# Mutating a minibinder against a bacterial DUF927 protein

The surface this binder covers, on a bacterial DUF927 domain-containing protein, is made mostly of loops, with short stretches of helix among them. Lysines and arginines gather toward one end, aspartates lie toward the other, and a few leucines and a methionine add hydrophobic character.

The binder has 67 residues and two helices, and helix 2 makes most of the contacts. All structures here are models, and every effect on binding is a prediction from a computed interface score, not a measurement.

Target sequence: MNKRSSDLPEKDHIVRYVKPTALREDGSADGSAFLLRLNHKDDAGLSVNWLEVFGHDKRHQLEEVRRLCRLKLSRAGRFVEMNIGTVTREIAKERDSVRIVHKPLEPKGGFEADPSHAEISGLPPGNSDEAMLIGDLIAQCIVSDHPTFNC

Starting binder: SQEEEEEEEAEEFMRAMEEYIRLYYLLQQLRANGGSGSSEAEEEVEDLLDDALLKINYLLRRMMRRQ

Computed backbone of the complex, before any changes:
């Protein structure tokens, strides 16, 4: 079995869209932002976006993520950023099967390709104690957050 | 303080429950009005319900750990 912790460079960064329901009153994300949905039979991973596929300018990276995103974004939501290596190492302390997998999206149904799409895969079910612990560990790895839209 | 954190957590839980209830009834309305008419709207609300349940479960488990 392949034991790679990530398909992507450990020095690179990912962002995840966080819906308003997963934000505390002060606007910060908690561990609930990183739980697998309970009823997704064919969806085994949490969607994230690899920033450095768009180069090294943070503004441009976020502009491309926002432009290509297929999720319904809310102005009350946030993009949270974390380092791939840090997240991978912290999660591995609890569950070593979790990895960040590059899964670029092909053009489809009027959507452009999204080369930044990736997933945090190998997570336990979102209603488990282990998933809550892992979600909290991921939330502790957040180094920056960004508004959903440029304001 | 621990008391302030518990109050904030309880308020957060109540808001999550209110949101779940709101979404539940919205989904029933969408199903009744169109039967199978607006599958995109139904899917979006179903996803939001899943997110709300995850948040509720997360808050419950965190509150139980404080006991």
């Amino acid at each position: 079995m392949n034991k790679r912790s990530s398909d992507l460079p450990e020095k690179d960064h990912i962002v995840r869209y966080v819906k308003p329901t997963a934000l505390r009153e002060d606007g910060s994300a908690d561990g609930s932002a990183f739980l697998l949905r309970l009823n997704h039979k064919d969806d085994a991973g949490l969607s994230v976006n690899w920033l450095e596929v768009f180069g090294h300018d943070k503004r441009h990276q976020l502009e491309e993520v926002r432009r290509l995103c297929r999720l319904k974004l809310s102005r009350a939501g946030r993009f949270v950023e974390m380092n791939i290596g840090t997240v991978t190492r912290e999660i591995a302390k609890e569950r070593d099967s979790v990895r960040i997998v590059h899964k670029p999206l092909e053009p489809k149904g009027g959507f452009e390709a999204d080369p930044s799409h990736a997933e945090i895969s190998g997570l336990p079910p979102g209603n488990s104690d282990e998933a809550m612990l892992i979600g909290d560990l991921i939330a502790q790895c957040i180094v920056s957050d960004h508004p959903t839209f440029n304001c | 303080s621990q008391e302030e954190e518990e109050e904030e957590e309880a308020e957060e839980f109540m808001r999550a429950m209110e949101e779940y209830i709101r979404l539940y009834y919205l989904l029933q309305q969408l199903r009744a009005n169109g039967g199978s008419g607006s599958s995109e709207a139904e899917e979006e609300v179903e996803d939001l319900l899943d997110d709300a349940l995850l948040k509720i479960n997360y808050l419950l488990r965190r509150m139980m750990r404080r006991q």

Each step mutates the best design so far and is compared with it.

## Step 1: Leu48→Asp

Leu48→Asp, on helix 2, is superior by the score. The leucine only grazes the target's Lys19, whereas aspartate forms a salt bridge with it. Giving that positive charge another acidic partner probably explains the gain. Nearby shifts include a new salt bridge from binder Arg62 to target Asp30. Asp48 is carried forward.

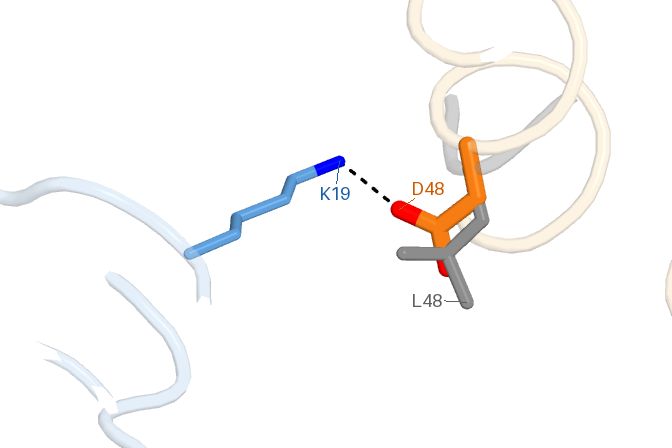
Leu48→Asp beside target Lys19, with the old side chain in gray, the new one in orange and target residues in blue. These views use one predicted model apiece and draw its polar contacts as dashes; a bond that most other predictions lack is treated as absent in the text.

## Step 2: Glu6→Ile, Glu8→Arg, Glu12→Asp and Glu19→Tyr

Together, these four helix 1 mutations give a design that the score rates superior, and all are kept. Positions 6 and 8 have no lasting target contact before or after. Glu12 sits near the like-charged target Asp30, while the shorter Asp12 just brushes target Arg24 and Glu25. Tyr19 rests against target Thr21, as the glutamate did.

Binder Arg62 also trades target Asp30 for Asp136 and moves clear of target Arg24. Less repulsion may help, but no single mutation can take the credit.

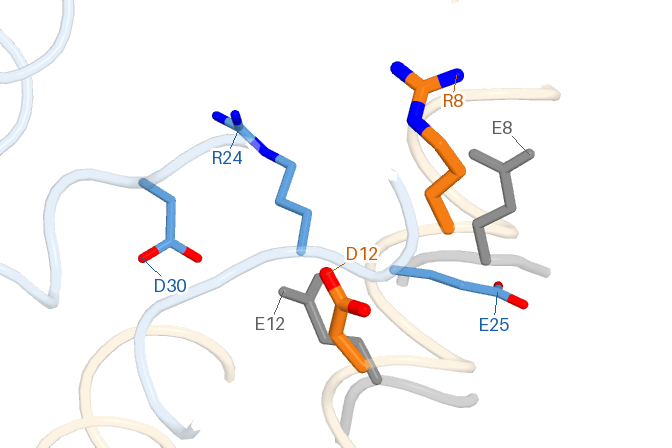
Glu12→Asp and Glu8→Arg, with target Arg24, Glu25 and Asp30.

## Step 3: Tyr58→His

By the score, Tyr58→His is far inferior. The tyrosine, on helix 2, lies against target Asp30, Gly31, Ser32, Met132 and Asp136, and hydrogen bonds to Asp136 and the Gly31 backbone. With histidine, the model cannot place the binder with confidence, so there are no new contacts to trust. The smaller ring probably cannot both fill this site and reach its polar partners. Tyr58 stays.

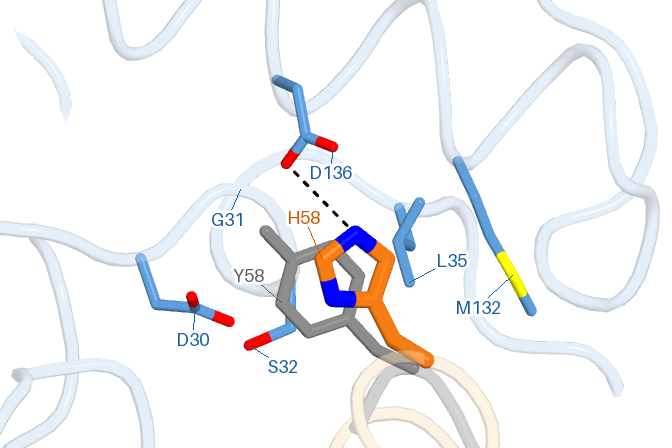
Tyr58→His, with target Asp30, Gly31, Ser32, Leu35, Met132 and Asp136.

## Step 4: Asp51→Gln

Replacing Asp51 with glutamine yields a far inferior score. From the middle of helix 2, the aspartate forms salt bridges with both Lys19 and Arg37 of the target. Glutamine holds no stable contact, and binder Asp47 stops packing against target Arg37. A longer, neutral amide seems a poor substitute for a carboxylate shared between two positive groups. The mutation is dropped.

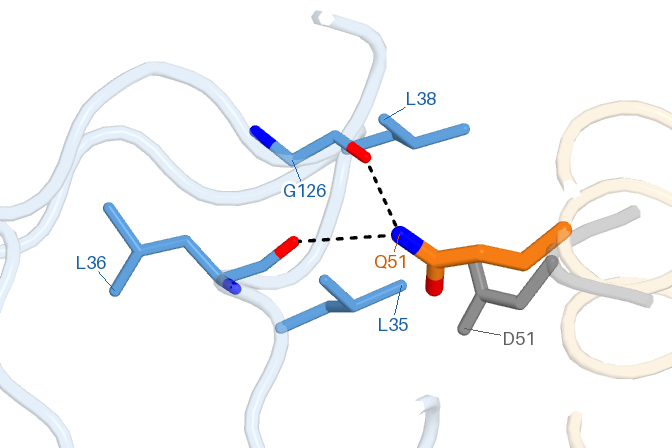
Asp51→Gln, with the old binder laid onto the new pose and target Leu35, Leu36, Leu38 and Gly126 drawn.

## Step 5: Glu43→Ser, Glu44→Asp, Leu54→Ala and Tyr58→Phe

This set of helix 2 mutations proves far inferior by the score and is discarded. Position 43 stays out of contact, and Asp44 loses the salt bridge that glutamate made with target Lys72. Leu54 nestles against target Leu35, Arg37, Leu38 and Gly126, but alanine keeps none of those contacts. Phe58 occupies the tyrosine's site, though without a hydroxyl it loses both hydrogen bonds. The losses at 54 and 58 are plausible causes, but this step cannot separate them.

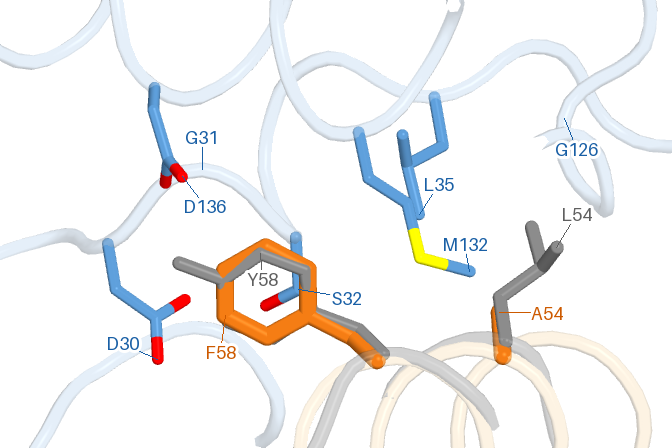
Tyr58→Phe and Leu54→Ala, with target Asp30, Gly31, Ser32, Leu35, Gly126, Met132 and Asp136.

## Step 6: Tyr19→Arg

The score finds Tyr19→Arg, on helix 1, inferior. Both side chains lean on target Thr21, but in the mutant, binder Lys55 leaves that threonine, giving up packing and a backbone hydrogen bond, and bonds to target Ser32 instead. This disturbance may outweigh the new contacts from binder Asp12 to target Arg24 and Glu25. Tyrosine is retained.

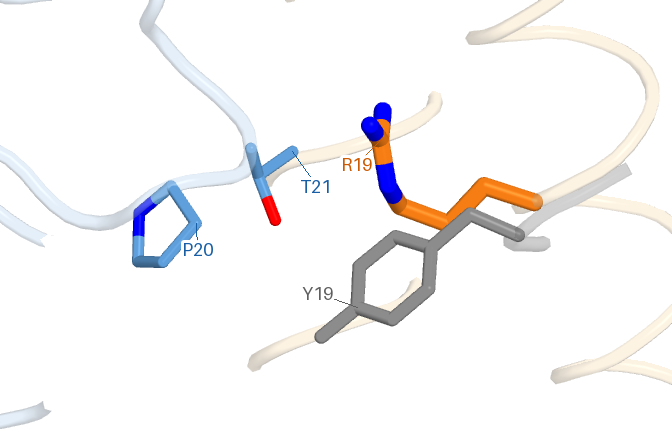
Tyr19→Arg next to target Pro20 and Thr21.

## Step 7: Glu43→Arg

Glu43→Arg leaves the score essentially level. Neither side chain at this helix 2 position engages the target consistently, which is probably why even a charge reversal matters so little. The best design so far keeps Glu43.

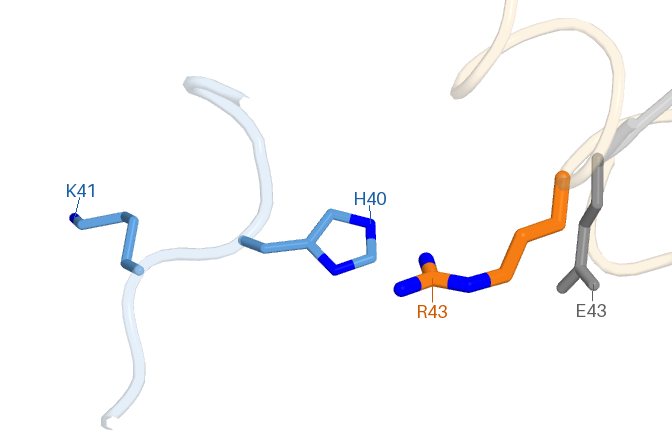
Glu43→Arg, with target His40 and Lys41.

## Step 8: Arg61→Glu

With Arg61→Glu, the score is about the same. The arginine, late in helix 2, forms a salt bridge with target Asp129, hydrogen bonds to the target's Asn127 backbone and packs against its Met132. Glutamate keeps only the Met132 contact and puts a negative charge near Asp129. Since that costs so little, the arginine's polar contacts appear to add little net benefit. The mutation is not adopted.

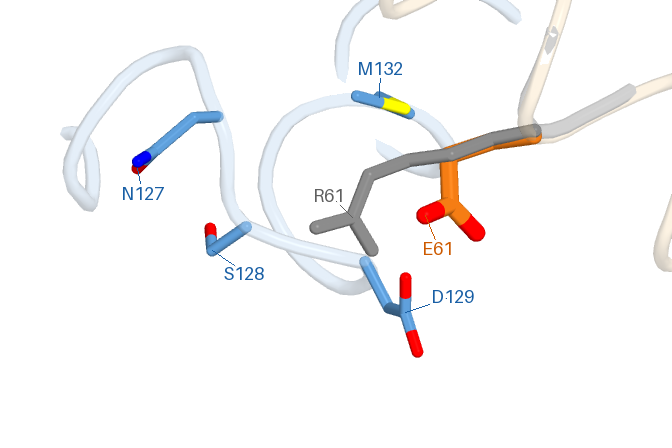
Arg61→Glu, with target Asn127, Ser128, Asp129 and Met132.

## Step 9: Arg61→Leu

Leucine in place of Arg61 earns a superior score. It gives up the salt bridge and hydrogen bond, and packs against target Asp129 and Met132. Around it, binder Asn57 gains packing and a backbone hydrogen bond with target Asn127, and binder Arg62 settles onto Met132.

A compact hydrophobic side chain suits a methionine neighbor, and it may let the surrounding residues fit more closely than either charged option does. Leu61 joins the best design so far.

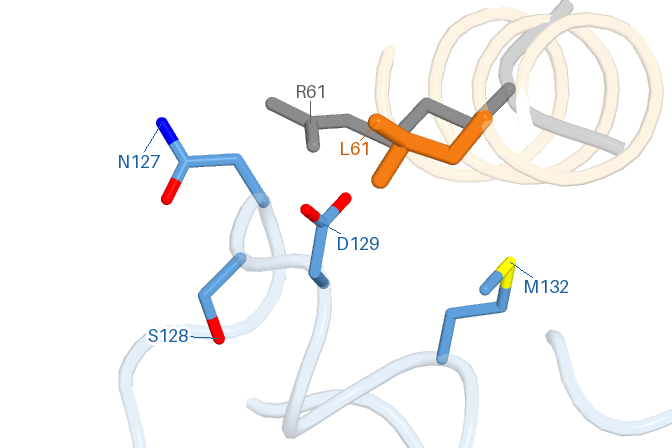
Arg61→Leu, with target Asn127, Ser128, Asp129 and Met132.

## Step 10: Glu44→Ala, Leu54→Phe, Lys55→Arg and Leu61→Phe

These four helix 2 mutations are inferior by the score, and none is kept. Ala44 loses the salt bridge to target Lys72, but the others reach further: Phe54 adds target Asn127, Phe61 adds target Leu133, and Arg55 adds target Ala22 and Ser32 while keeping lysine's links to Thr21 and Asp30.

Meanwhile, binder Asp50 and Asn57 lose their hydrogen bonds to target Asn39 and Asn127. The bulkier residues may be unseating the helix, though the responsibility cannot be assigned to one.

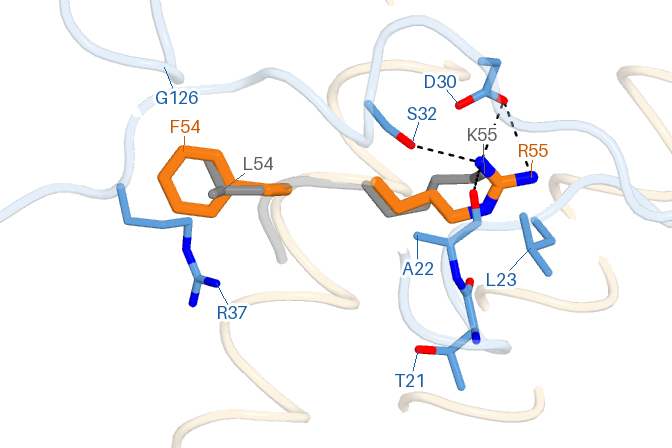
Leu54→Phe and Lys55→Arg, with target Thr21, Ala22, Leu23, Asp30, Ser32, Arg37 and Gly126.

## Step 11: Glu44→Met

Glu44→Met makes no real difference to the score. Methionine lies against target Lys72 where glutamate formed a salt bridge. Either this charge pair at the edge of the interface is worth little, or packing along the lysine makes up for it. Glu44 remains.

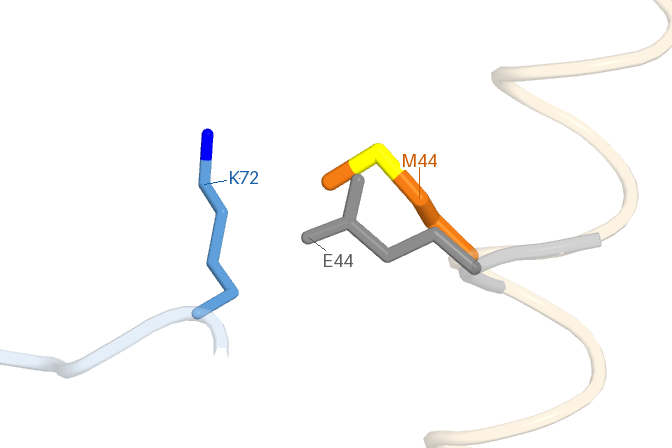
Glu44→Met beside target Lys72.

## Step 12: Glu9→Asp

Shortening Glu9 to aspartate, on helix 1, gives an inferior score. The glutamate has no regular partner, while Asp9 forms a salt bridge with target Arg24, as do binder Glu5 and Asp12. However, binder Arg62 now sits near that same positive charge and loses target Met132 and Asp136. The new bridges seem to come at the expense of more useful helix 2 contacts, and the mutation is dropped.

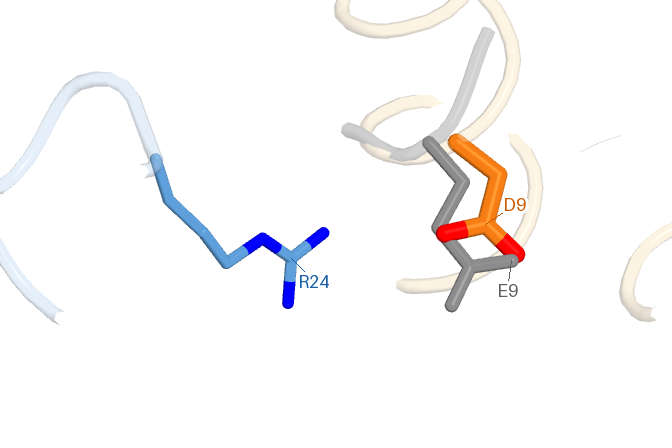
Glu9→Asp beside target Arg24.

## Step 13: Asp47→Gln

Asp47→Gln, on helix 2, scores on a par with the best design so far. Glutamine still packs against target Arg37 and replaces the salt bridge with a hydrogen bond. A neutral polar group may be enough here because binder Asp51 already supplies that arginine with a countercharge. The mutation is not carried forward.

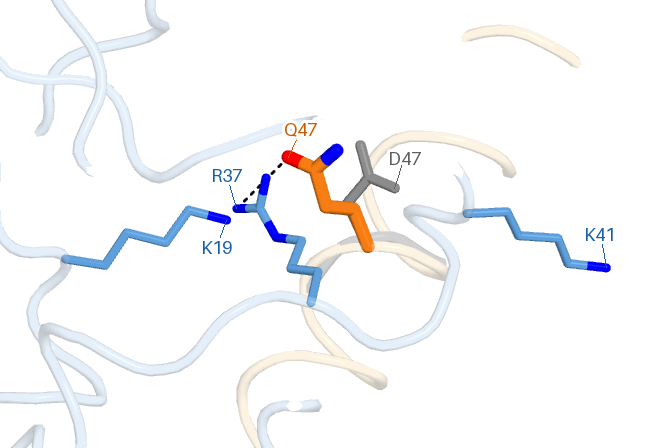
Asp47→Gln, with target Lys19, Arg37 and Lys41.

## Step 14: Asp47→Asn

The score hardly moves for Asp47→Asn. Asparagine preserves aspartate's shape and its packing against target Arg37, but makes neither a salt bridge nor a hydrogen bond to it. Together with the glutamine result, this suggests that the charge at 47 is dispensable. With nothing gained, Asp47 stays.

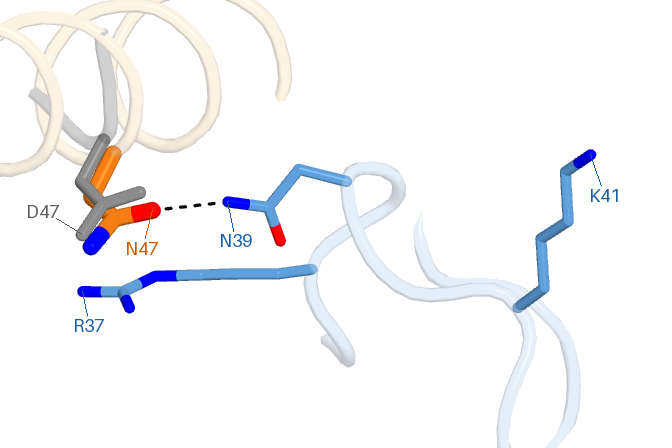
Asp47→Asn, with target Arg37, Asn39 and Lys41.

## Step 15: Leu54→Phe

On its own, Leu54→Phe is inferior by the score. Of leucine's four target partners, the ring keeps Leu35 and Arg37 but loses Leu38 and Gly126. Binder Asp47 also parts from target Arg37, and binder Asn57 loses its hydrogen bond to target Asn127. The ring is probably too bulky to sit here without displacing its neighbors, which may account for some of step 10's result. Leu54 is retained.

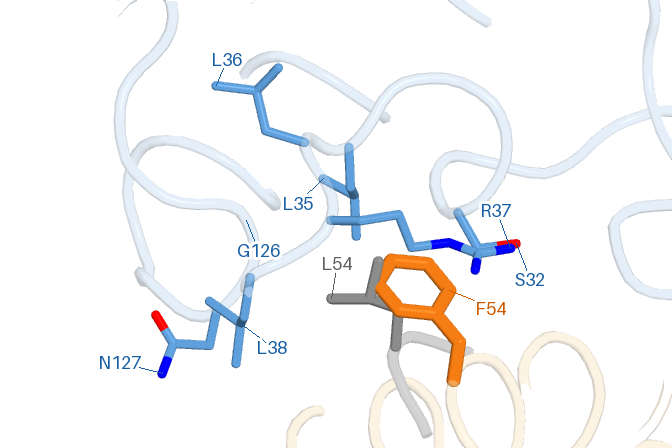
Leu54→Phe, with target Ser32, Leu35, Leu36, Arg37, Leu38, Gly126 and Asn127.

## Step 16: Glu11→Gln, Asp48→Glu, Asp50→Ala and Leu61→Ile

The score judges this combination inferior, so it is set aside. Gln11 removes a like-charge pairing with target Glu25, and Glu48 preserves the salt bridge to target Lys19. Ala50 exchanges a hydrogen bond to target Asn39 for packing on Asn39 and Arg37.

Ile61 touches target Met132 but no longer Asp129, and the contacts that binder Asn57 and Arg62 gained in step 9 disappear. Isoleucine's branching near the backbone may fit poorly, although the other mutations could contribute.

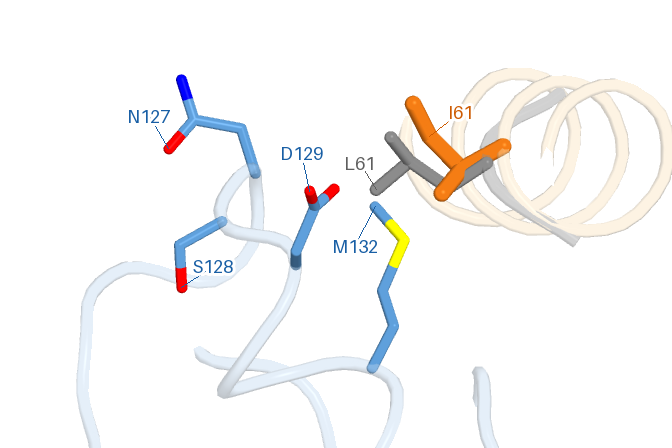
Leu61→Ile, with target Asn127, Ser128, Asp129 and Met132.

## Step 17: Ser39→Ala

For binder Ser39→Ala, the score is practically unchanged. The position lies near the start of helix 2, and neither residue makes a lasting target contact, so the hydroxyl has no evident role at the interface. The serine stays.

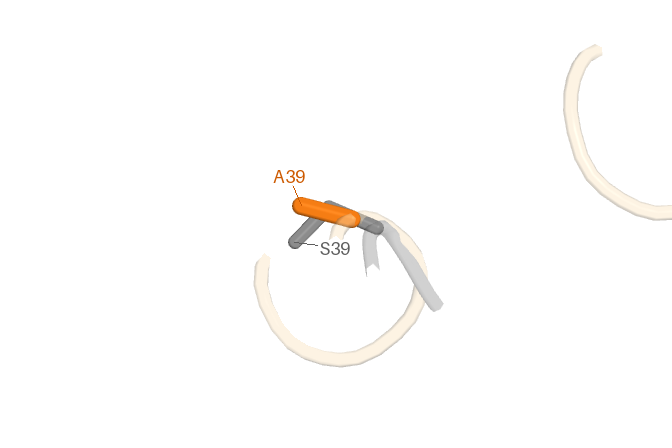
Ser39→Ala, with no target residue close enough to be drawn.

## The best design overall

The design from step 9 is the best overall, far superior to the start by the score and with a confidently predicted interface. It carries Glu6→Ile, Glu8→Arg, Glu12→Asp, Glu19→Tyr, Leu48→Asp and Arg61→Leu.

Final binder: SQEEEIEREAEDFMRAMEYYIRLYYLLQQLRANGGSGSSEAEEEVEDDLDDALLKINYLLLRMMRRQ

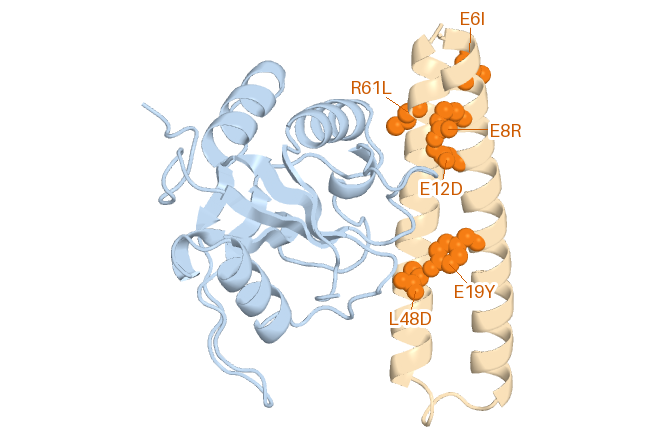
The whole final complex, with the target in pale blue, the binder in pale orange and the side chains that differ from the start as orange spheres.

## What this target wants from a binder

The predictions favor a helix anchored by binder positions 51, 54 and 58. Aspartate at 51 pairs with target Lys19 and Arg37, and another at 48 adds a second partner for Lys19. Leucine at 54 fits against target Leu35, Arg37, Leu38 and Gly126. Tyrosine at 58 supplies both a ring for packing and hydrogen bonds to target Gly31 and Asp136.

Beside this core, the models prefer leucine to a charged residue at binder position 61, against target Met132, and tyrosine to arginine at 19, against target Thr21. Binder positions 39, 43, 44 and 47 tolerate the single substitutions tried.

The predictions argue against glutamine at 51, phenylalanine at 54 and histidine at 58. They also caution against chasing extra contacts, such as salt bridges from helix 1 to target Arg24, when these come at a cost to the fit of helix 2.